A helical minibinder against flagellar FliJ

The surface of FliJ that this binder covers runs along two helical stretches and the short turn between them. It mixes aromatic and aliphatic side chains with glutamines, small polar residues and arginines. The binder is a 73-residue chain with three helices. Nothing here was measured at the bench: both the structures and the effects on binding are computer predictions.

Target: MSPKALELLIETASNEQLACERALAQALGAQQAAQNQLAQLTQFRDGYDQQRAGVQHVAQLQGISRFTGVLDSTIDRAFDETVRLEALIVERRQALSVAMQRVKSLEKWREIKLREAASASARREQLANDEMANRLTHQRRTGHLN

Starting binder: PSKATRKAAKKLKKYRKRVKKAKKKLARTGDADDLKKLLMQLIGQLLKVTDGKIKKQTADLAVDVHDTIEAAR

Each trial makes a mutation in the parent, meaning the best design so far, and is judged against it. The first parent is the starting binder, which has no reliable placement on FliJ.

The first trial, V63W in the binder's third helix, is predicted to bind worse. Neither valine nor the much larger tryptophan gives a dependable complex, so contacts cannot explain the loss.

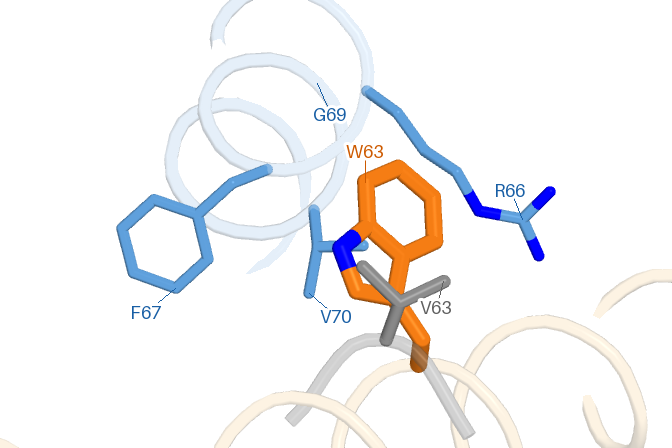
V63W near target R66, F67 and V70, with the old side chain gray, the new one orange and target residues blue. The close-ups each come from a single predicted structure, whose polar contacts are dashed; the description keeps to bonds found in a majority of the models.

K10R leaves predicted binding about the same. The swap keeps a positive charge on the first helix, and the binder remains without a settled position.

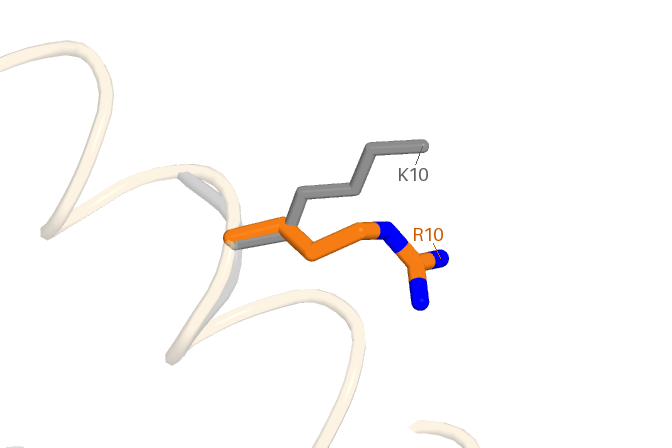
K10R, with the old binder laid onto the new pose and no target residue close enough to draw.

With E70P, predicted binding is again essentially unchanged. Proline removes a charge and tends to disrupt helices, but neither version docks convincingly enough to show a consequence in the contacts.

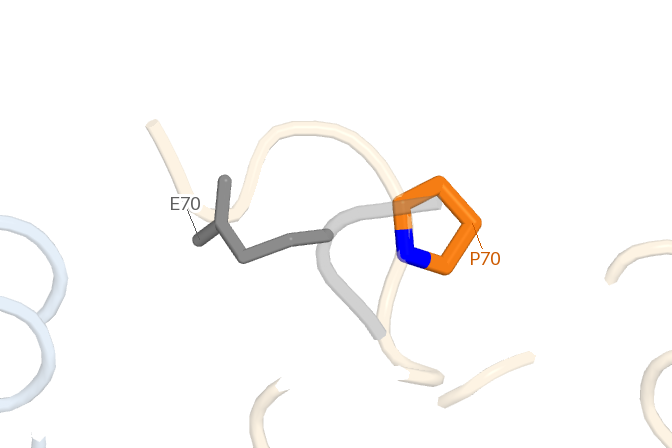
E70P, with the old binder laid onto the new pose and no target residue near enough to show.

M40L, in the second helix, is predicted to bind about as well as the parent. The leucine rests against target Q37 and L41, whereas the methionine had no reliable placement. That brings no clear gain, and M40 stays.

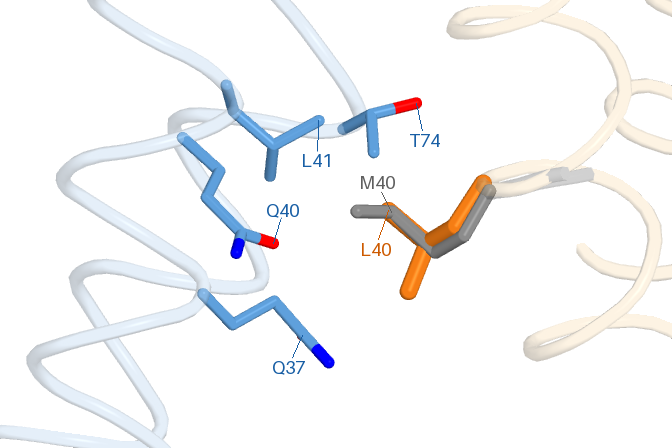
M40L beside target Q37, Q40, L41 and T74.

V63M is predicted to bind worse. Like tryptophan, methionine is larger than valine, so room may be limited here, though no trustworthy complex supports that inference.

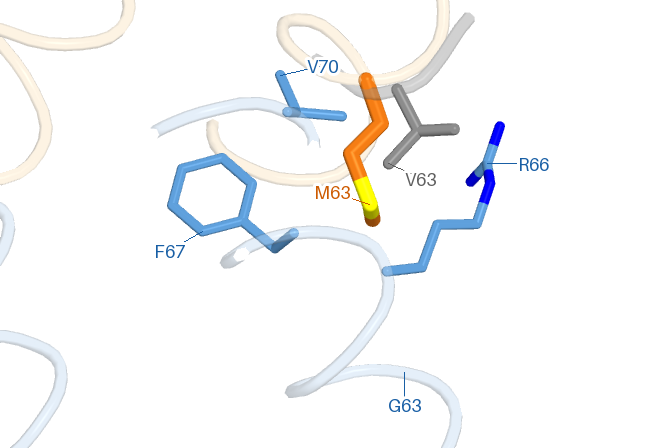
V63M beside target G63, R66, F67 and V70.

L47G makes no real difference to predicted binding. It strips a hydrophobic side chain from the second helix, but the binder's position is uncertain with or without it.

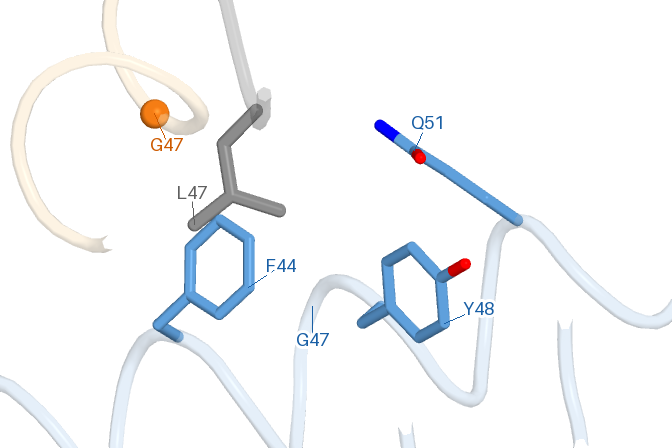
L47G near target F44, G47, Y48 and Q51.

Predicted binding also holds level with L47K, which puts a charge at the same site. Ties between poorly placed designs say little about what a position needs in a formed interface.

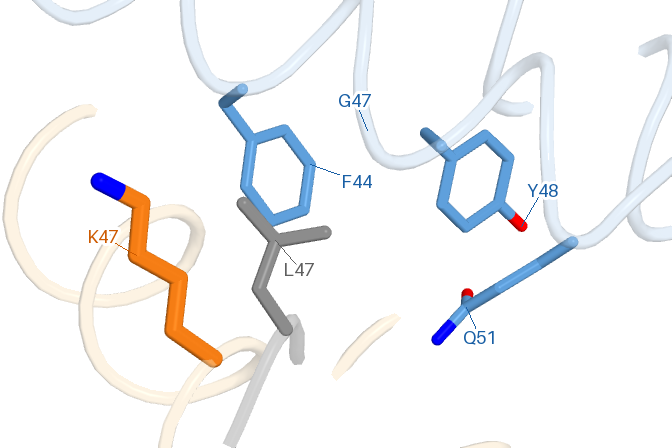
L47K near target F44, G47, Y48 and Q51.

The L39D variant is predicted to bind worse. No dependable contacts account for this, although aspartate favors helices less than leucine and might unsettle the binder's second helix.

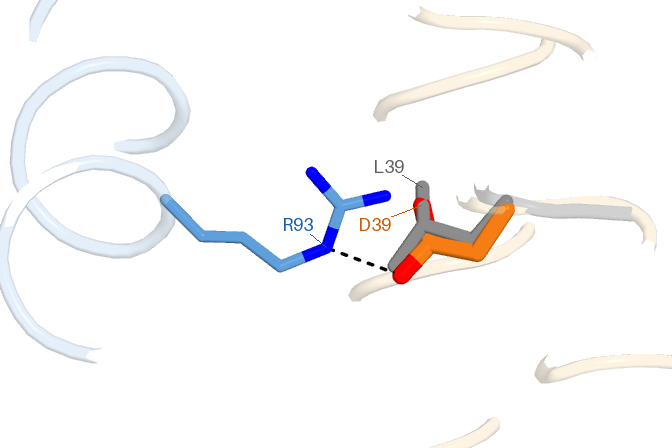
L39D and target R93, with the old binder laid onto the new pose.

H66Y is predicted to bind far better. The design now takes up a defined position, with the tyrosine on its third helix lying against target V70 and S73. A larger, less polar ring plausibly covers this patch better than histidine does. The H66Y design becomes the parent.

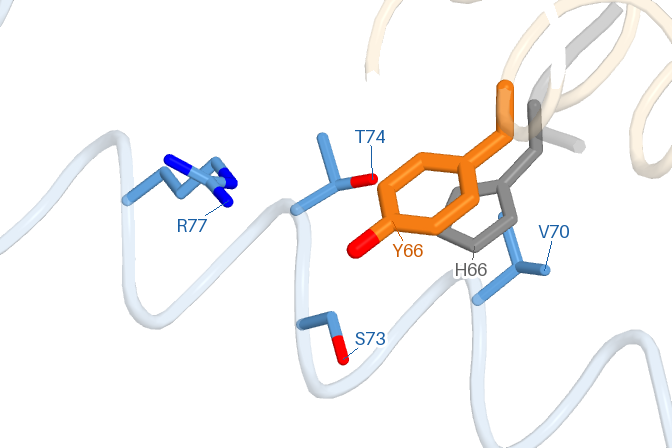
H66Y beside target V70, S73, T74 and R77.

R73D, at the binder's C-terminus, is predicted to bind worse. The parent's arginine lies against target R77 despite their like charges, so an acid might seem a natural fit, yet with aspartate the placement becomes unreliable. Contact along the long arginine side chain may be worth more than the repulsion costs.

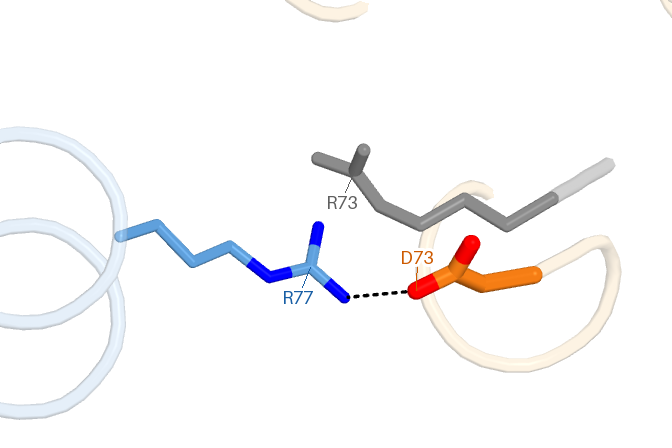
R73D and target R77.

The K56R variant is also predicted to bind worse. The lysine only grazes target G63 and I64, and the arginine keeps no consistent contact with FliJ. So small a difference does not readily explain the result.

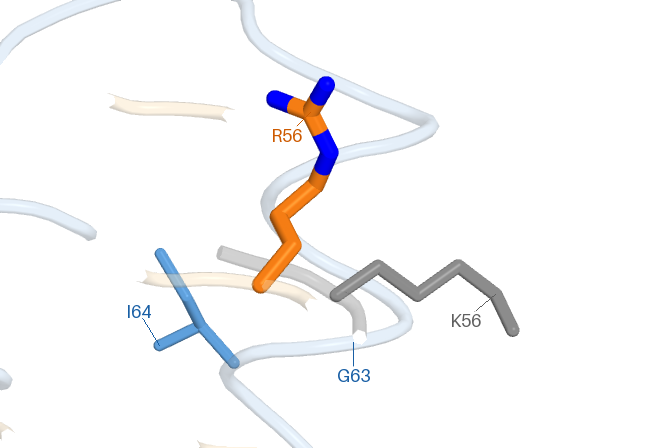
K56R near target G63 and I64.

G44D is predicted to bind far worse. The binder's glycine sits just within reach of target F44, and with aspartate the complex is no longer well defined. Glycine probably permits a close approach, where a carboxylate would crowd the aromatic ring and lose access to water.

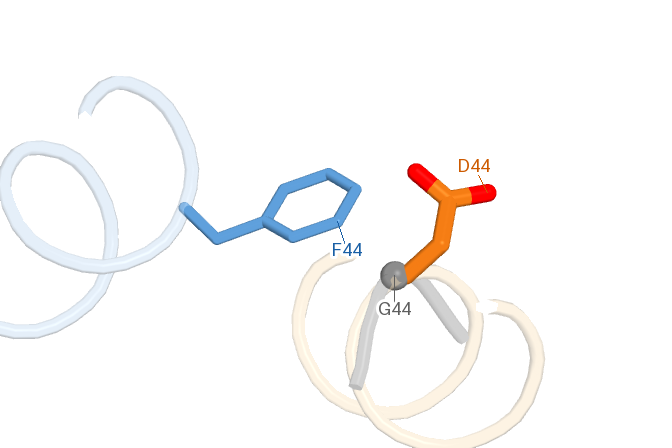
G44D and target F44, with the variant laid onto the earlier design's pose.

With Y66W, the binder is predicted to bind worse. The tyrosine's fit against target V70 and S73 gives way to an uncertain placement. Since both histidine and tryptophan fall short of tyrosine, the site seems to select for ring size and shape.

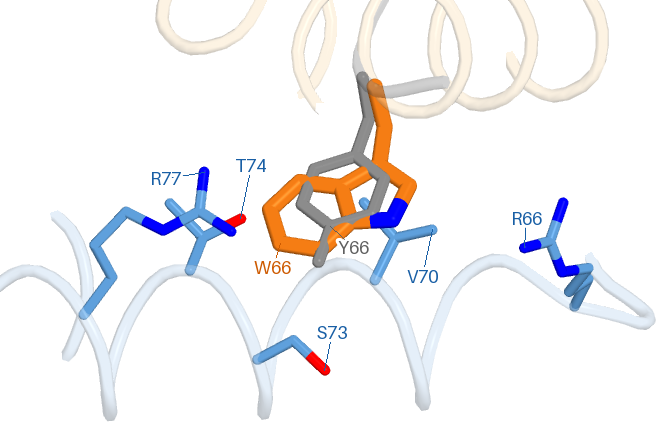
Y66W beside target R66, V70, S73, T74 and R77.

The E70Q variant is predicted to bind far worse. The parent's glutamate forms a salt bridge with target R77. Glutamine has nearly the same shape without the charge, and the binder loses its defined position, which suggests that the ion pair matters. E70P was likely tolerated because that earlier parent had no settled interface to lose.

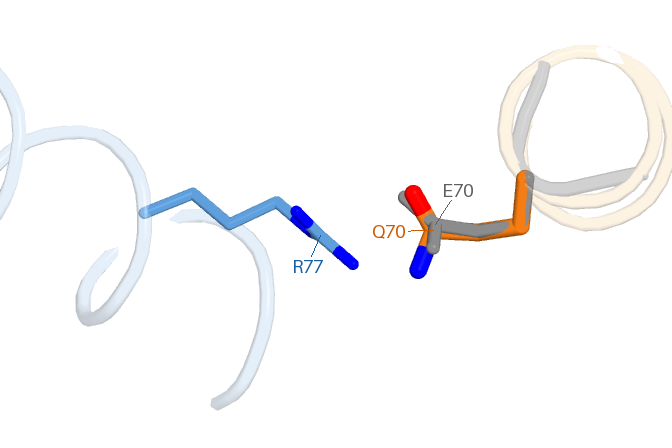
E70Q and target R77, with the variant laid onto the earlier design's pose.

I43Y is predicted to bind better. Isoleucine already touches target F44, F67 and L71. Tyrosine keeps these partners, reaches L41 and T74, and hydrogen bonds to T74, while its backbone bonds to target Y48. Binder E70 also settles against R77. The ring appears to fill more of the hydrophobic surface while offering its hydroxyl to a polar neighbor. The mutation is kept, making H66Y + I43Y the parent.

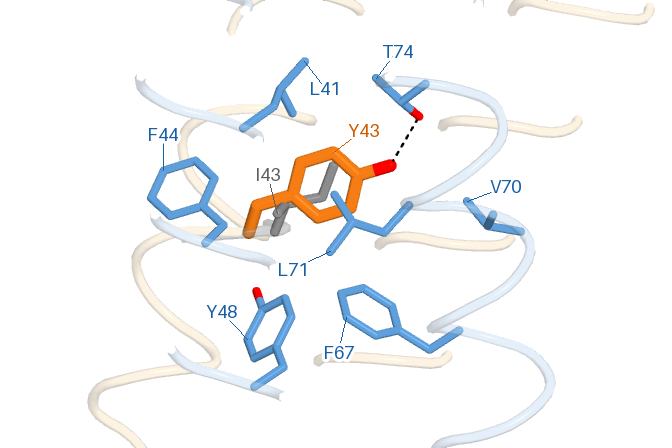
I43Y among target L41, F44, Y48, F67, V70, L71 and T74.

For L47F, the prediction is worse binding. Leucine nestles against target F44, G47 and Y48, with a hydrogen bond from its backbone to Q51. Phenylalanine touches G47, Y48 and Q51 but gives up F44 and that bond. In this formed interface, the rigid ring may simply fit less closely.

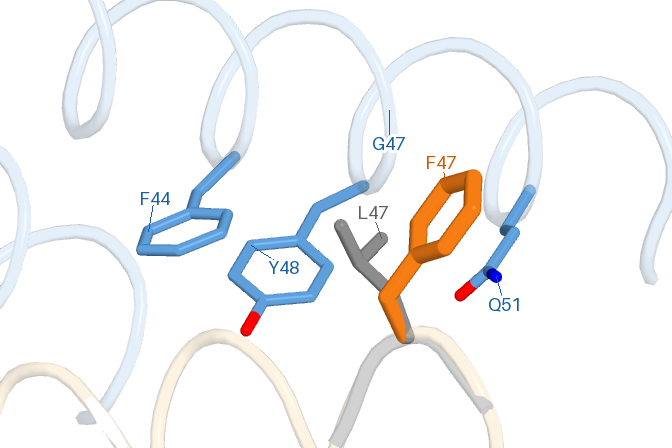
L47F beside target F44, G47, Y48 and Q51.

L46F is predicted to bind better. Phenylalanine retains leucine's contacts with target Y48 and F67 and extends to I64, suggesting that there is hydrophobic space to fill. Elsewhere, binder Y43 gains a hydrogen bond to the backbone of target V70, while binder E70 stops packing against R77 but keeps its salt bridge. L46F joins the parent.

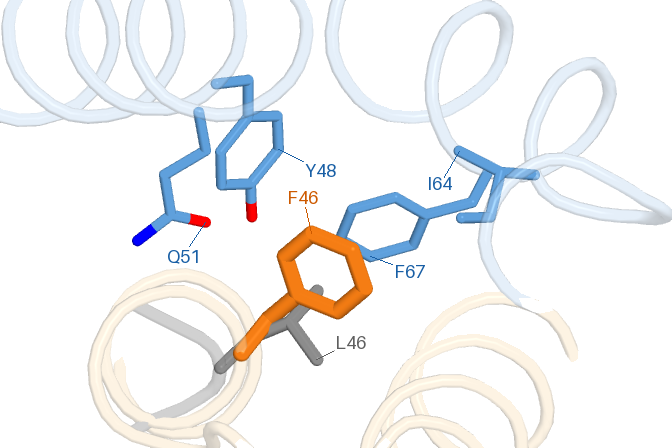
L46F among target Y48, Q51, I64 and F67.

Y66F is predicted to bind about as well as the parent. Both rings lie against target V70 and S73, so the six-membered ring seems to matter more than the hydroxyl. Tyrosine stays.

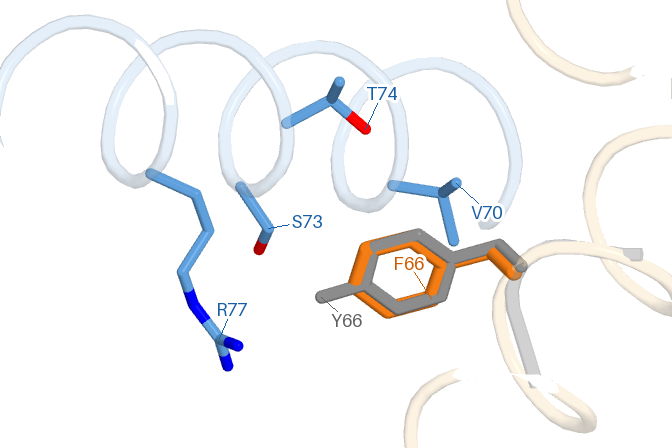
Y66F beside target V70, S73, T74 and R77.

The best design overall is I43Y + L46F + H66Y. It is predicted to bind far better than the starting binder, and its interface is modelled with confidence.

Final binder: PSKATRKAAKKLKKYRKRVKKAKKKLARTGDADDLKKLLMQLYGQFLKVTDGKIKKQTADLAVDVYDTIEAAR

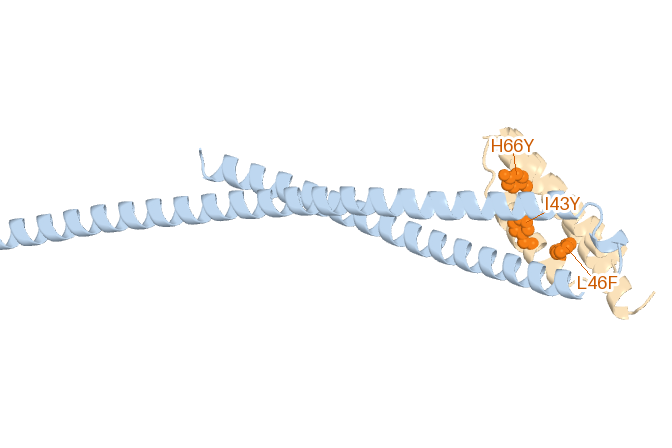
The final complex, with the target pale blue, the binder pale orange and side chains that differ from the start as orange spheres.

Against FliJ, the predictions favor a hydrophobic center supplied by the binder's second helix. Position 43 suits tyrosine, which spans target L41, F44, F67 and L71 and hydrogen bonds to T74 and the V70 backbone. Position 46 suits phenylalanine, against target Y48, I64 and F67. Position 47 does better with leucine than phenylalanine, and glycine at 44 is strongly preferred to aspartate. Binder M40 extends the contact to target Q37, Q40 and L41.

On the third helix, the predictions favor tyrosine or phenylalanine at 66, over target V70 and S73, and a negative charge at 70, facing R77. Binder A59, A62 and V63 lie against target F67. Binder K55 hydrogen bonds to target Q51, and binder D67 pairs with target R66, though these polar links were not tested by mutation.

The changes the predictions disfavor include neutralizing E70, histidine or tryptophan at 66, aspartate at 39, 44 or 73, and arginine at 56. Larger residues at 63 also fare poorly, although they were tried only before the binder had a defined position. Added bulk appears to help only where the target has room to receive it.